Q: How does an antibody grip a surface crowded with lysines and carboxylates? These side chains are flexible and well solvated, and burying a charge is costly unless something replaces its water.

A: That is the problem at this site on a Cro/Cl family transcriptional regulator from the Terrabacteria group, where a lysine-rich stretch runs from a helix into a loop, with acidic residues nearby. All structures and binding outcomes here are computed predictions, not measurements.

Q: The target sequence is: MIKNNISEIMKKKKMNITQLSEESSLHRNIISRLINNKTNGIDFSTMNKLCKALECQVGDLFIYIEE

The starting antibody Fv is: VH: QVQLPESGPRLVKPSETLSLTCSVSGESISRQHLYWTWIRQHPGKGLEWIGNIRRSGFARYSPSLKTRLTISIDTSKNQFYLRLNSATAADTAVYYCARLYMGDPSAPNYISGMDVWGQGTTVTVSS VL: DIVMTQSPLSLPVTPGEPASISCRSSQSDDDEFGYNDVDWYLQKPGQSPQLLIYLTSNRFSGVPDRFSGSGSGTYFTLKISRVEAEDVGVYYCMQDTPDQITFGQGTKVEIK

Structure prediction before any mutation:
Amino acid sequence: MIKNNISEIMKKKKMNITQLSEESSLHRNIISRLINNKTNGIDFSTMNKLCKALECQVGDLFIYIEE
Amino acid sequence: QVQLPESGPRLVKPSETLSLTCSVSGESISRQHLYWTWIRQHPGKGLEWIGNIRRSGFARYSPSLKTRLTISIDTSKNQFYLRLNSATAADTAVYYCARLYMGDPSAPNYISGMDVWGQGTTVTVSS
Amino acid sequence: DIVMTQSPLSLPVTPGEPASISCRSSQSDDDEFGYNDVDWYLQKPGQSPQLLIYLTSNRFSGVPDRFSGSGSGTYFTLKISRVEAEDVGVYYCMQDTPDQITFGQGTKVEIK
Repeated sequence: MIKNNISEIMKKKKMNITQLSEESSLHRNIISRLINNKTNGIDFSTMNKLCKALECQVGDLFIYIEE
Repeated sequence: QVQLPESGPRLVKPSETLSLTCSVSGESISRQHLYWTWIRQHPGKGLEWIGNIRRSGFARYSPSLKTRLTISIDTSKNQFYLRLNSATAADTAVYYCARLYMGDPSAPNYISGMDVWGQGTTVTVSS
Repeated sequence: DIVMTQSPLSLPVTPGEPASISCRSSQSDDDEFGYNDVDWYLQKPGQSPQLLIYLTSNRFSGVPDRFSGSGSGTYFTLKISRVEAEDVGVYYCMQDTPDQITFGQGTKVEIK
């Protein structure tokens, strides 16, 4: 199971959805759907924009949890 | 050693623009995880946050100053700036620049805080 | 709008005795991104502020272990287990949120 950790990174960086949208150039709706687990996937372009804006690695954003 | 000297005019006339520069020495202003911060302290009073800016140019502003305030950054000069329009006597203060570090989430220890401060510069707004 | 309220505002102390400063944030509670941590800063007479405690309870590098921070939610405390003469100055709590940074009013600690 892949756990989405985007909101936890946002908390550490003191960023809300509006600020992340501005920094990443991603639409607010894309960020909101990702945080709320409303998507079936994420493309590399979106991951690149998130990592750049949040100054983190892809492995910080998504965590594999064994079942 | 990282140093953050503040500079600019020490006397500003009412209604004019208060302009200050913070010159960052000892490191690149473009380093990750940093917010370049302006803080002021009125005579005999406490600390008041003005705003900060990231290397991307993304800025946060104090709500009470936002309508008069611009913070900008010039990475080629390793400097960031404060502009406060329509100055009044109420803007008389010591102005500090500070480095806010908001740690690497991948690091074993997550460290944050304003760990480097300038020495402060006094700006007087008077006729 | 966030208000950080410190108590007391003036704290005369005898060297060797403990001191305690409290800080309350007006922002609480129901904001998913509003889990609050507080930093503590000391401004010694004639100096720029310096970081003491970050993320509520972590001592910054070089800060003596007589300084400790605690708290959660909206209420935070800085304690000095045994005040020394070099500890005089004004102590500020600070909260960093997505929209703004807010300092408390300051607590002036002085030797009586």

How do we tell their residues apart?

A: HC and LC mark the antibody's heavy and light chains, and residues without a prefix belong to the target. Numbering runs sequentially along each chain and follows no antibody scheme.

Q: The first variant combines HC F58->G and LC P98->K. In CDR-H2, the phenylalanine rests against Q19 and E23. In CDR-L3, the proline lies along K14, M15 and N16 and makes a backbone hydrogen bond to Q19. What happens?

A: Predicted affinity falls steeply from the starting design, and no reliable binding pose emerges. Removing two rings that press on the target may cost too much fit, though their effects cannot be separated. The start remains the running best.

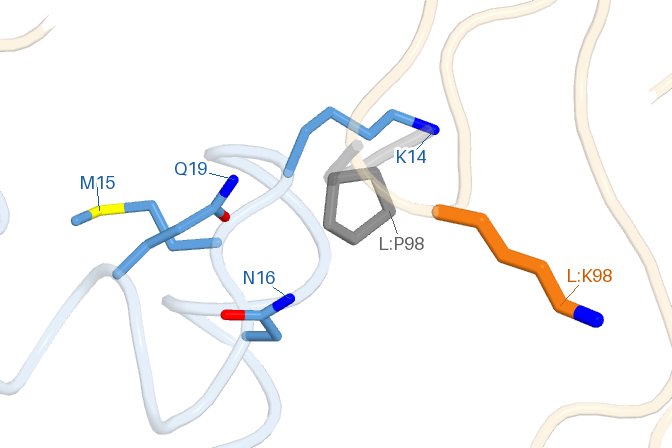
LC P98->K is overlaid on the earlier design's pose near K14, M15, N16 and Q19, with the old side chain gray, the new one orange and target residues blue. Here and below, any dashes link polar atoms that lie close in one sampled model; a bond that most other predictions lack is treated as absent in the text.

Q: What about HC Q32->I with LC N36->P? The CDR-H1 glutamine leans on E55, while the CDR-L1 asparagine has no consistent target contact.

A: This variant is superior by the score and becomes the running best. HC I32 still meets E55, LC P36 grazes K14, and HC F58 adds contact with M15. Isoleucine may suit the glutamate's methylene groups, or proline may steady its loop, but neither is tested alone.

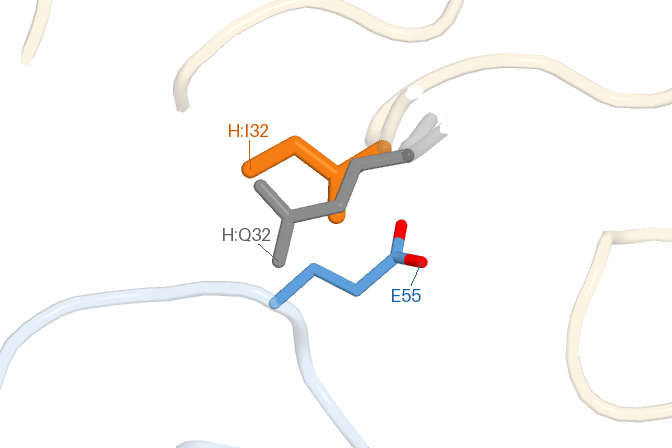
HC Q32->I is shown beside target E55.

Q: On that background come HC D104->P and LC D99->N. The CDR-H3 aspartate sits close to D60, and the CDR-L3 aspartate brushes N16 and Q19. How does the pair fare?

A: Predicted affinity rises, and both mutations carry forward. HC P104 has no stable target contact, LC N99 keeps the same faint ones, and LC P98 loses touch with M15. Relief of repulsion from D60 is a plausible reason, although the light chain mutation may also contribute.

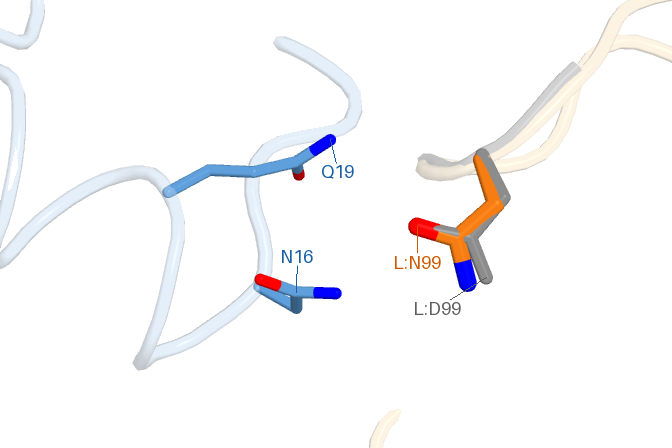
LC D99->N is shown with target N16 and Q19.

Q: HC R60, in CDR-H2, makes glancing contact with K14 and Q19. What does HC R60->G do?

A: It is far inferior by the score, and the antibody can no longer be placed with confidence. Such light contacts don't explain so large a loss. The arginine may support neighboring loops, or glycine may leave the backbone too flexible.

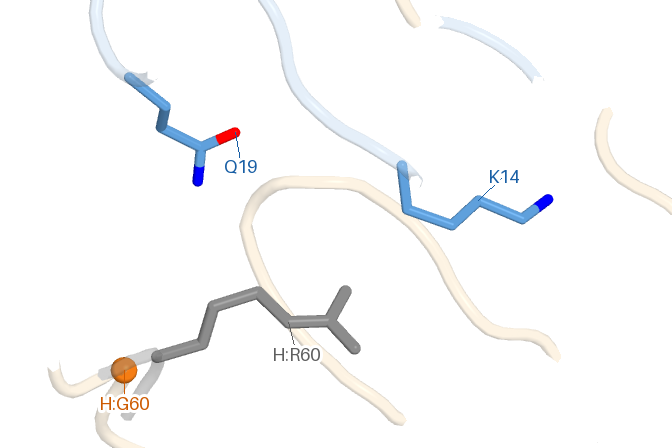
HC R60->G is shown with target K14 and Q19.

Q: Consider HC I32->G with HC R54->L. Both original residues lie against E55, and the CDR-H2 arginine also forms salt bridges with E23 and E55 and a hydrogen bond to the A53 backbone.

A: Predicted affinity falls sharply. HC G32 only skims E55, and HC L54 scarcely reaches M15 and E23. HC F58 loses M15 and E23, though HC Y35 gains a hydrogen bond to the K13 backbone. Leucine cannot replace the arginine's polar network, which probably matters, but the glycine may share the blame.

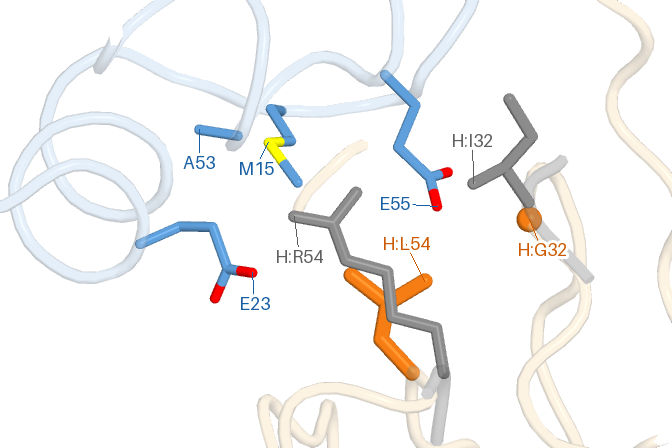
HC R54->L and HC I32->G appear with target M15, E23, A53 and E55.

Q: And LC P98->R? In the running best, this proline sits against K14 and N16, with its backbone hydrogen bond to Q19.

A: The result is inferior by the score. Arginine reaches K11, K14, M15 and N16 and bonds to the M15 backbone, but the Q19 bond disappears. The heavy chain gains some contacts, while HC F58 loses M15 and LC F33 loses M10. Proline's fixed shape may be worth more than extra reach, especially when that reach brings positive charge near lysines.

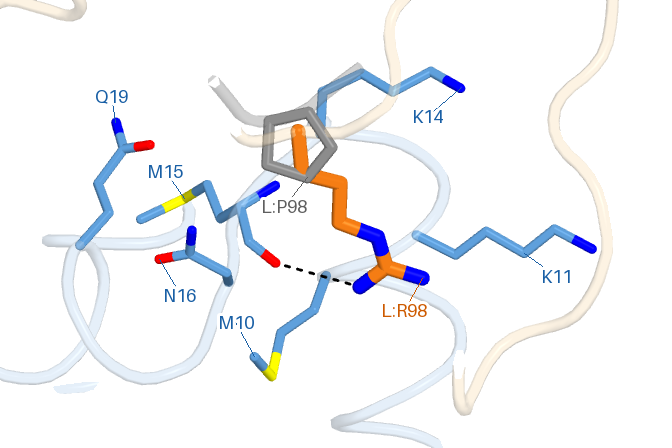
LC P98->R is shown among target M10, K11, K14, M15, N16 and Q19.

Q: In CDR-H3, HC M102 lies against K13 and K14 and makes a backbone hydrogen bond to K13. What follows from HC M102->T?

A: Predicted affinity falls. Threonine preserves the backbone bond but gives up the packing against both lysines, and new contacts elsewhere do not compensate. A lysine has a long hydrocarbon stem, which methionine likely covers better than a short, polar side chain can.

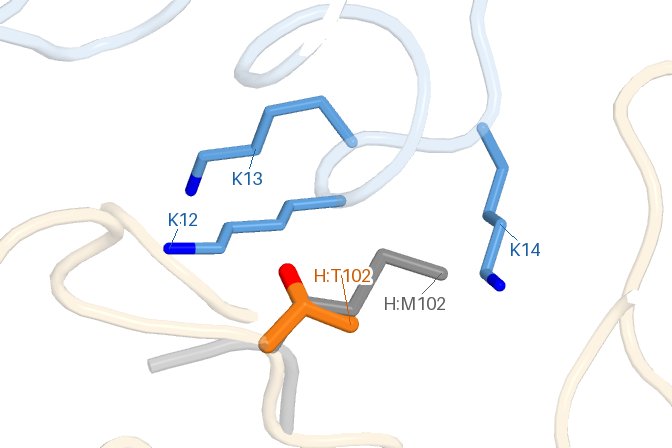
HC M102->T is shown beside target K12, K13 and K14.

Q: Suppose HC Y35->E accompanies HC R54->F. The CDR-H1 tyrosine just reaches K13, while the arginine engages E23, E55 and the A53 backbone.

A: That variant is far inferior by the score and has no dependable pose. Phenylalanine cannot form the arginine's salt bridges, and glutamate adds negative charge where a positive one is being removed. Either mutation could undermine recognition of the acidic patch.

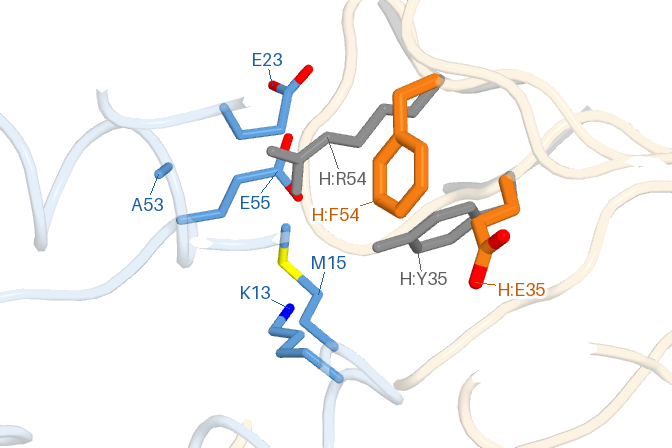
HC R54->F and HC Y35->E are overlaid on the earlier design's pose with target K13, M15, E23, A53 and E55.

Q: How about HC S56->D with LC P98->F? The CDR-H2 serine hydrogen bonds to E23, and the proline meets K14, N16 and Q19.

A: Predicted affinity falls a long way. Phenylalanine retains the proline's contacts, including the backbone bond, whereas HC D56 puts a carboxylate beside E23. Trading a hydrogen bond for repulsion is the likelier cause, though losing proline's rigidity may add to it.

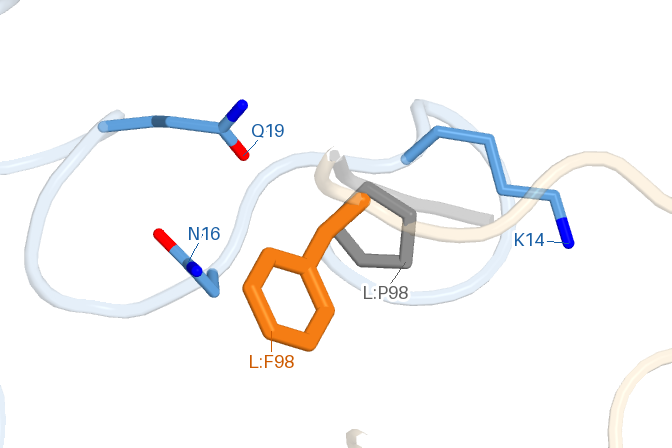
LC P98->F is shown with target K14, N16 and Q19.

Q: Another variant pairs HC Y35->D with HC F58->L. The tyrosine grazes K13, and the phenylalanine spans M15, Q19 and E23. Where does it land?

A: It is inferior to the running best by the score. HC D35 has no lasting contact, and HC L58 keeps only E23. HC R54 loses its E23 salt bridge, its A53 bond and its packing on E55, and now bonds to the K13 backbone. Despite small gains in CDR-L3, the pair seems to shrink the contact surface and divert that arginine.

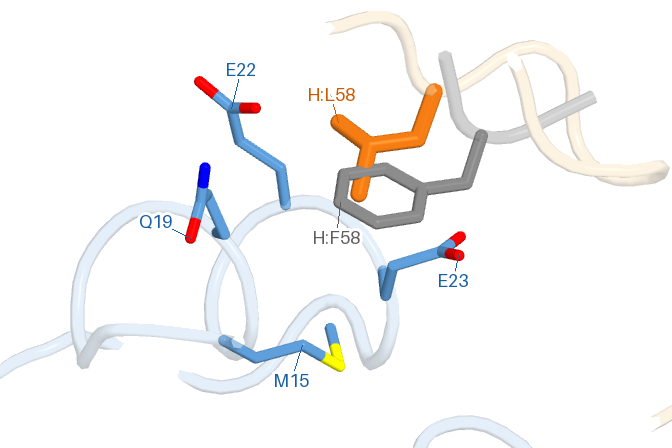
HC F58->L is shown near target M15, Q19, E22 and E23.

Q: What of HC Y110->M with LC F33->L? The CDR-H3 tyrosine rests on K12 and hydrogen bonds to its backbone. The CDR-L1 phenylalanine covers M10, K11, M15 and N16.

A: Here predicted affinity falls. Methionine still touches K12 but lacks the hydrogen bond, and leucine holds only K11. The aromatic residues probably offer breadth and a polar anchor that these replacements lack, with each one's share unresolved.

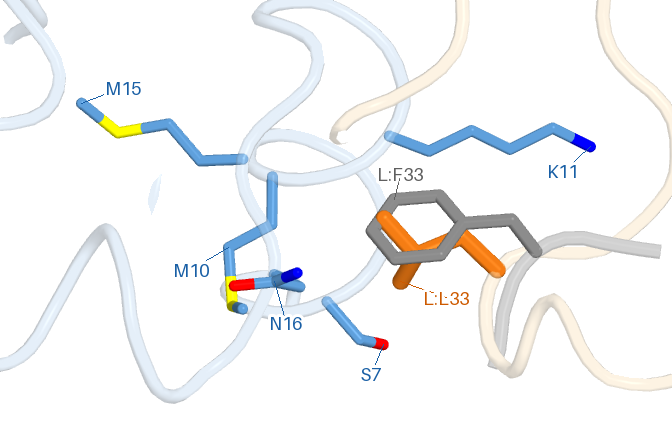
LC F33->L is shown with target S7, M10, K11, M15 and N16.

Q: In CDR-H1, take HC I32->S and HC H33->N. Both old side chains press on E55, and the histidine also has a hydrogen bond to K13 and a backbone one to E55.

A: By the score, this pair is inferior. Serine still contacts E55, and asparagine keeps both hydrogen bonds but no longer packs against E55. HC F58 loses M15, while HC Y35 gains a bond to the K13 backbone. This suggests that side chain bulk around E55 matters alongside hydrogen bonding.

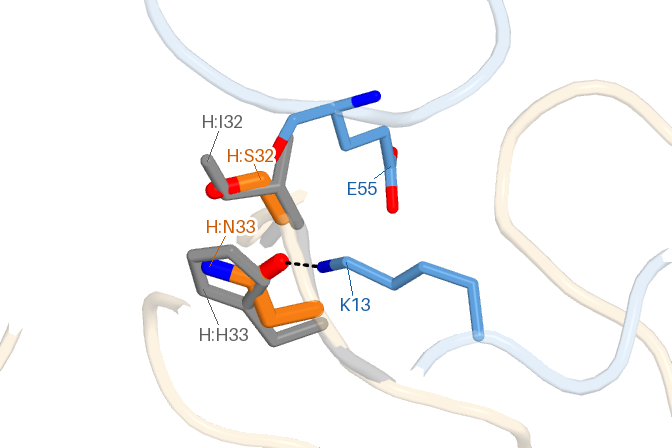
HC H33->N and HC I32->S appear with target K13 and E55.

Q: What does HC Y35->R do by itself, given the tyrosine's light touch on K13?

A: Predicted affinity rises, making this the running best. Arginine also just brushes K13, while M15 gains contact with LC P98 and loses it with HC F58. These contacts don't account for the gain. A longer-range attraction to the acidic patch or a subtle loop adjustment is possible.

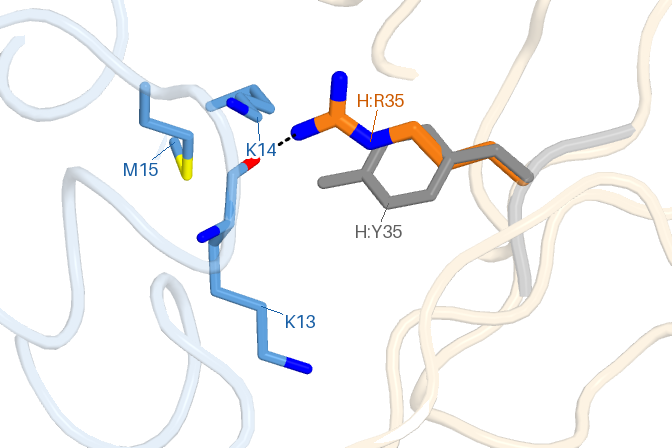
HC Y35->R is shown beside target K13, K14 and M15.

Q: From there, consider HC P105->Y with LC P98->N. The CDR-H3 proline nestles against I9 and C56, with a backbone hydrogen bond to K12. The light chain proline contacts K14, M15 and N16 and bonds to Q19.

A: The variant is inferior by the score, and by a wide margin. Tyrosine touches I9, K12 and D60 but loses C56 and the K12 bond. LC N98 makes no persistent contact, and a salt bridge gained between HC R55 and E55 does not make up the difference. Both prolines may supply a compact fit, although the pair cannot show which matters more.

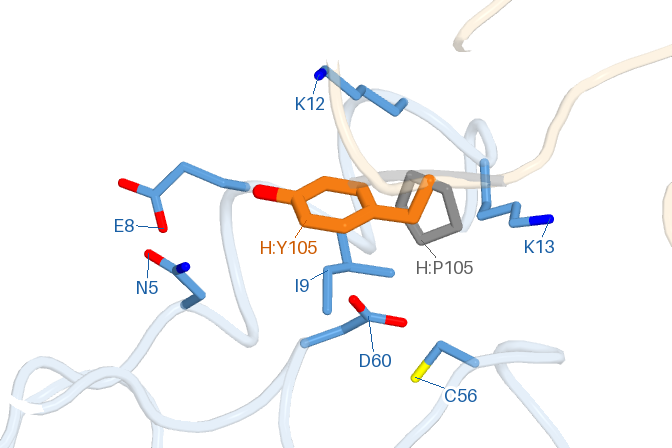
HC P105->Y is shown among target N5, E8, I9, K12, K13, C56 and D60.

Q: And HC L34->A in CDR-H1 with HC A59->T in CDR-H2? Neither original residue touches the target consistently.

A: Predicted affinity is essentially unchanged, so the running best stands. Neither replacement engages the target, and the loops appear to tolerate the pair.

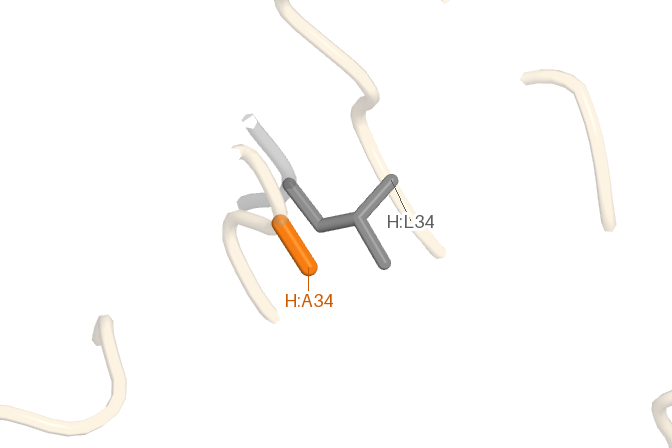
HC L34->A is shown with no target residue close enough to draw.

Q: Which design is best overall?

A: The one carrying HC Q32->I, HC Y35->R, HC D104->P, LC N36->P and LC D99->N. It is far superior to the start by the score, and its interface is predicted with confidence.

Its sequence is: VH: QVQLPESGPRLVKPSETLSLTCSVSGESISRIHLRWTWIRQHPGKGLEWIGNIRRSGFARYSPSLKTRLTISIDTSKNQFYLRLNSATAADTAVYYCARLYMGPPSAPNYISGMDVWGQGTTVTVSS VL: DIVMTQSPLSLPVTPGEPASISCRSSQSDDDEFGYPDVDWYLQKPGQSPQLLIYLTSNRFSGVPDRFSGSGSGTYFTLKISRVEAEDVGVYYCMQDTPNQITFGQGTKVEIK

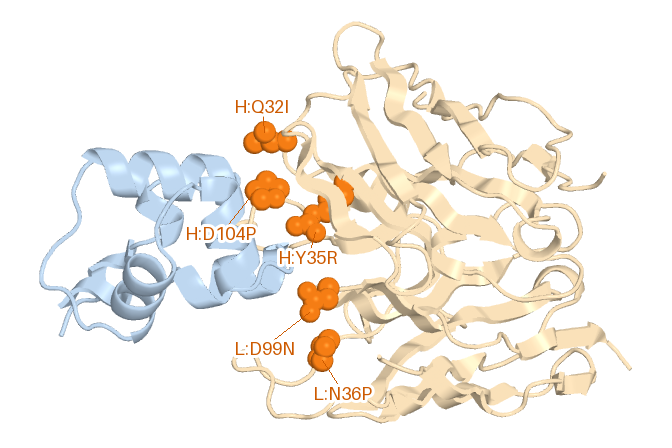
The whole final complex shows the target in pale blue and the binder in pale orange, with side chains that differ from the start as orange spheres.

Q: So what does this target want from a binder?

A: At the acidic residues, the predictions favor positive charge and hydrogen bond donors: HC R54 for E55 and the nearby A53 backbone, HC S56 for E23, and HC S106 for D60. HC I32 and HC H33 add bulk against E55.

Along the lysine stretch, they favor nonpolar or aromatic surface combined with backbone hydrogen bonds. HC M102 covers K13 and K14, HC Y110 covers K12, and LC F33 covers M10 and K11, while LC D96 also holds K14. Compact prolines suit LC 98 and HC 105, and the ring of HC F58 spans Q19 and E23. Arginine is preferred over tyrosine at HC 35 and over glycine at HC 60, despite little direct contact.

The predictions disfavor carboxylates beside E23 or D60, long cationic side chains at LC 98, and trimming the residues that cover the lysines or E55. Much of this rests on paired mutations, so the firmest lessons are those isolated at HC 35, HC 60, HC 102 and LC 98.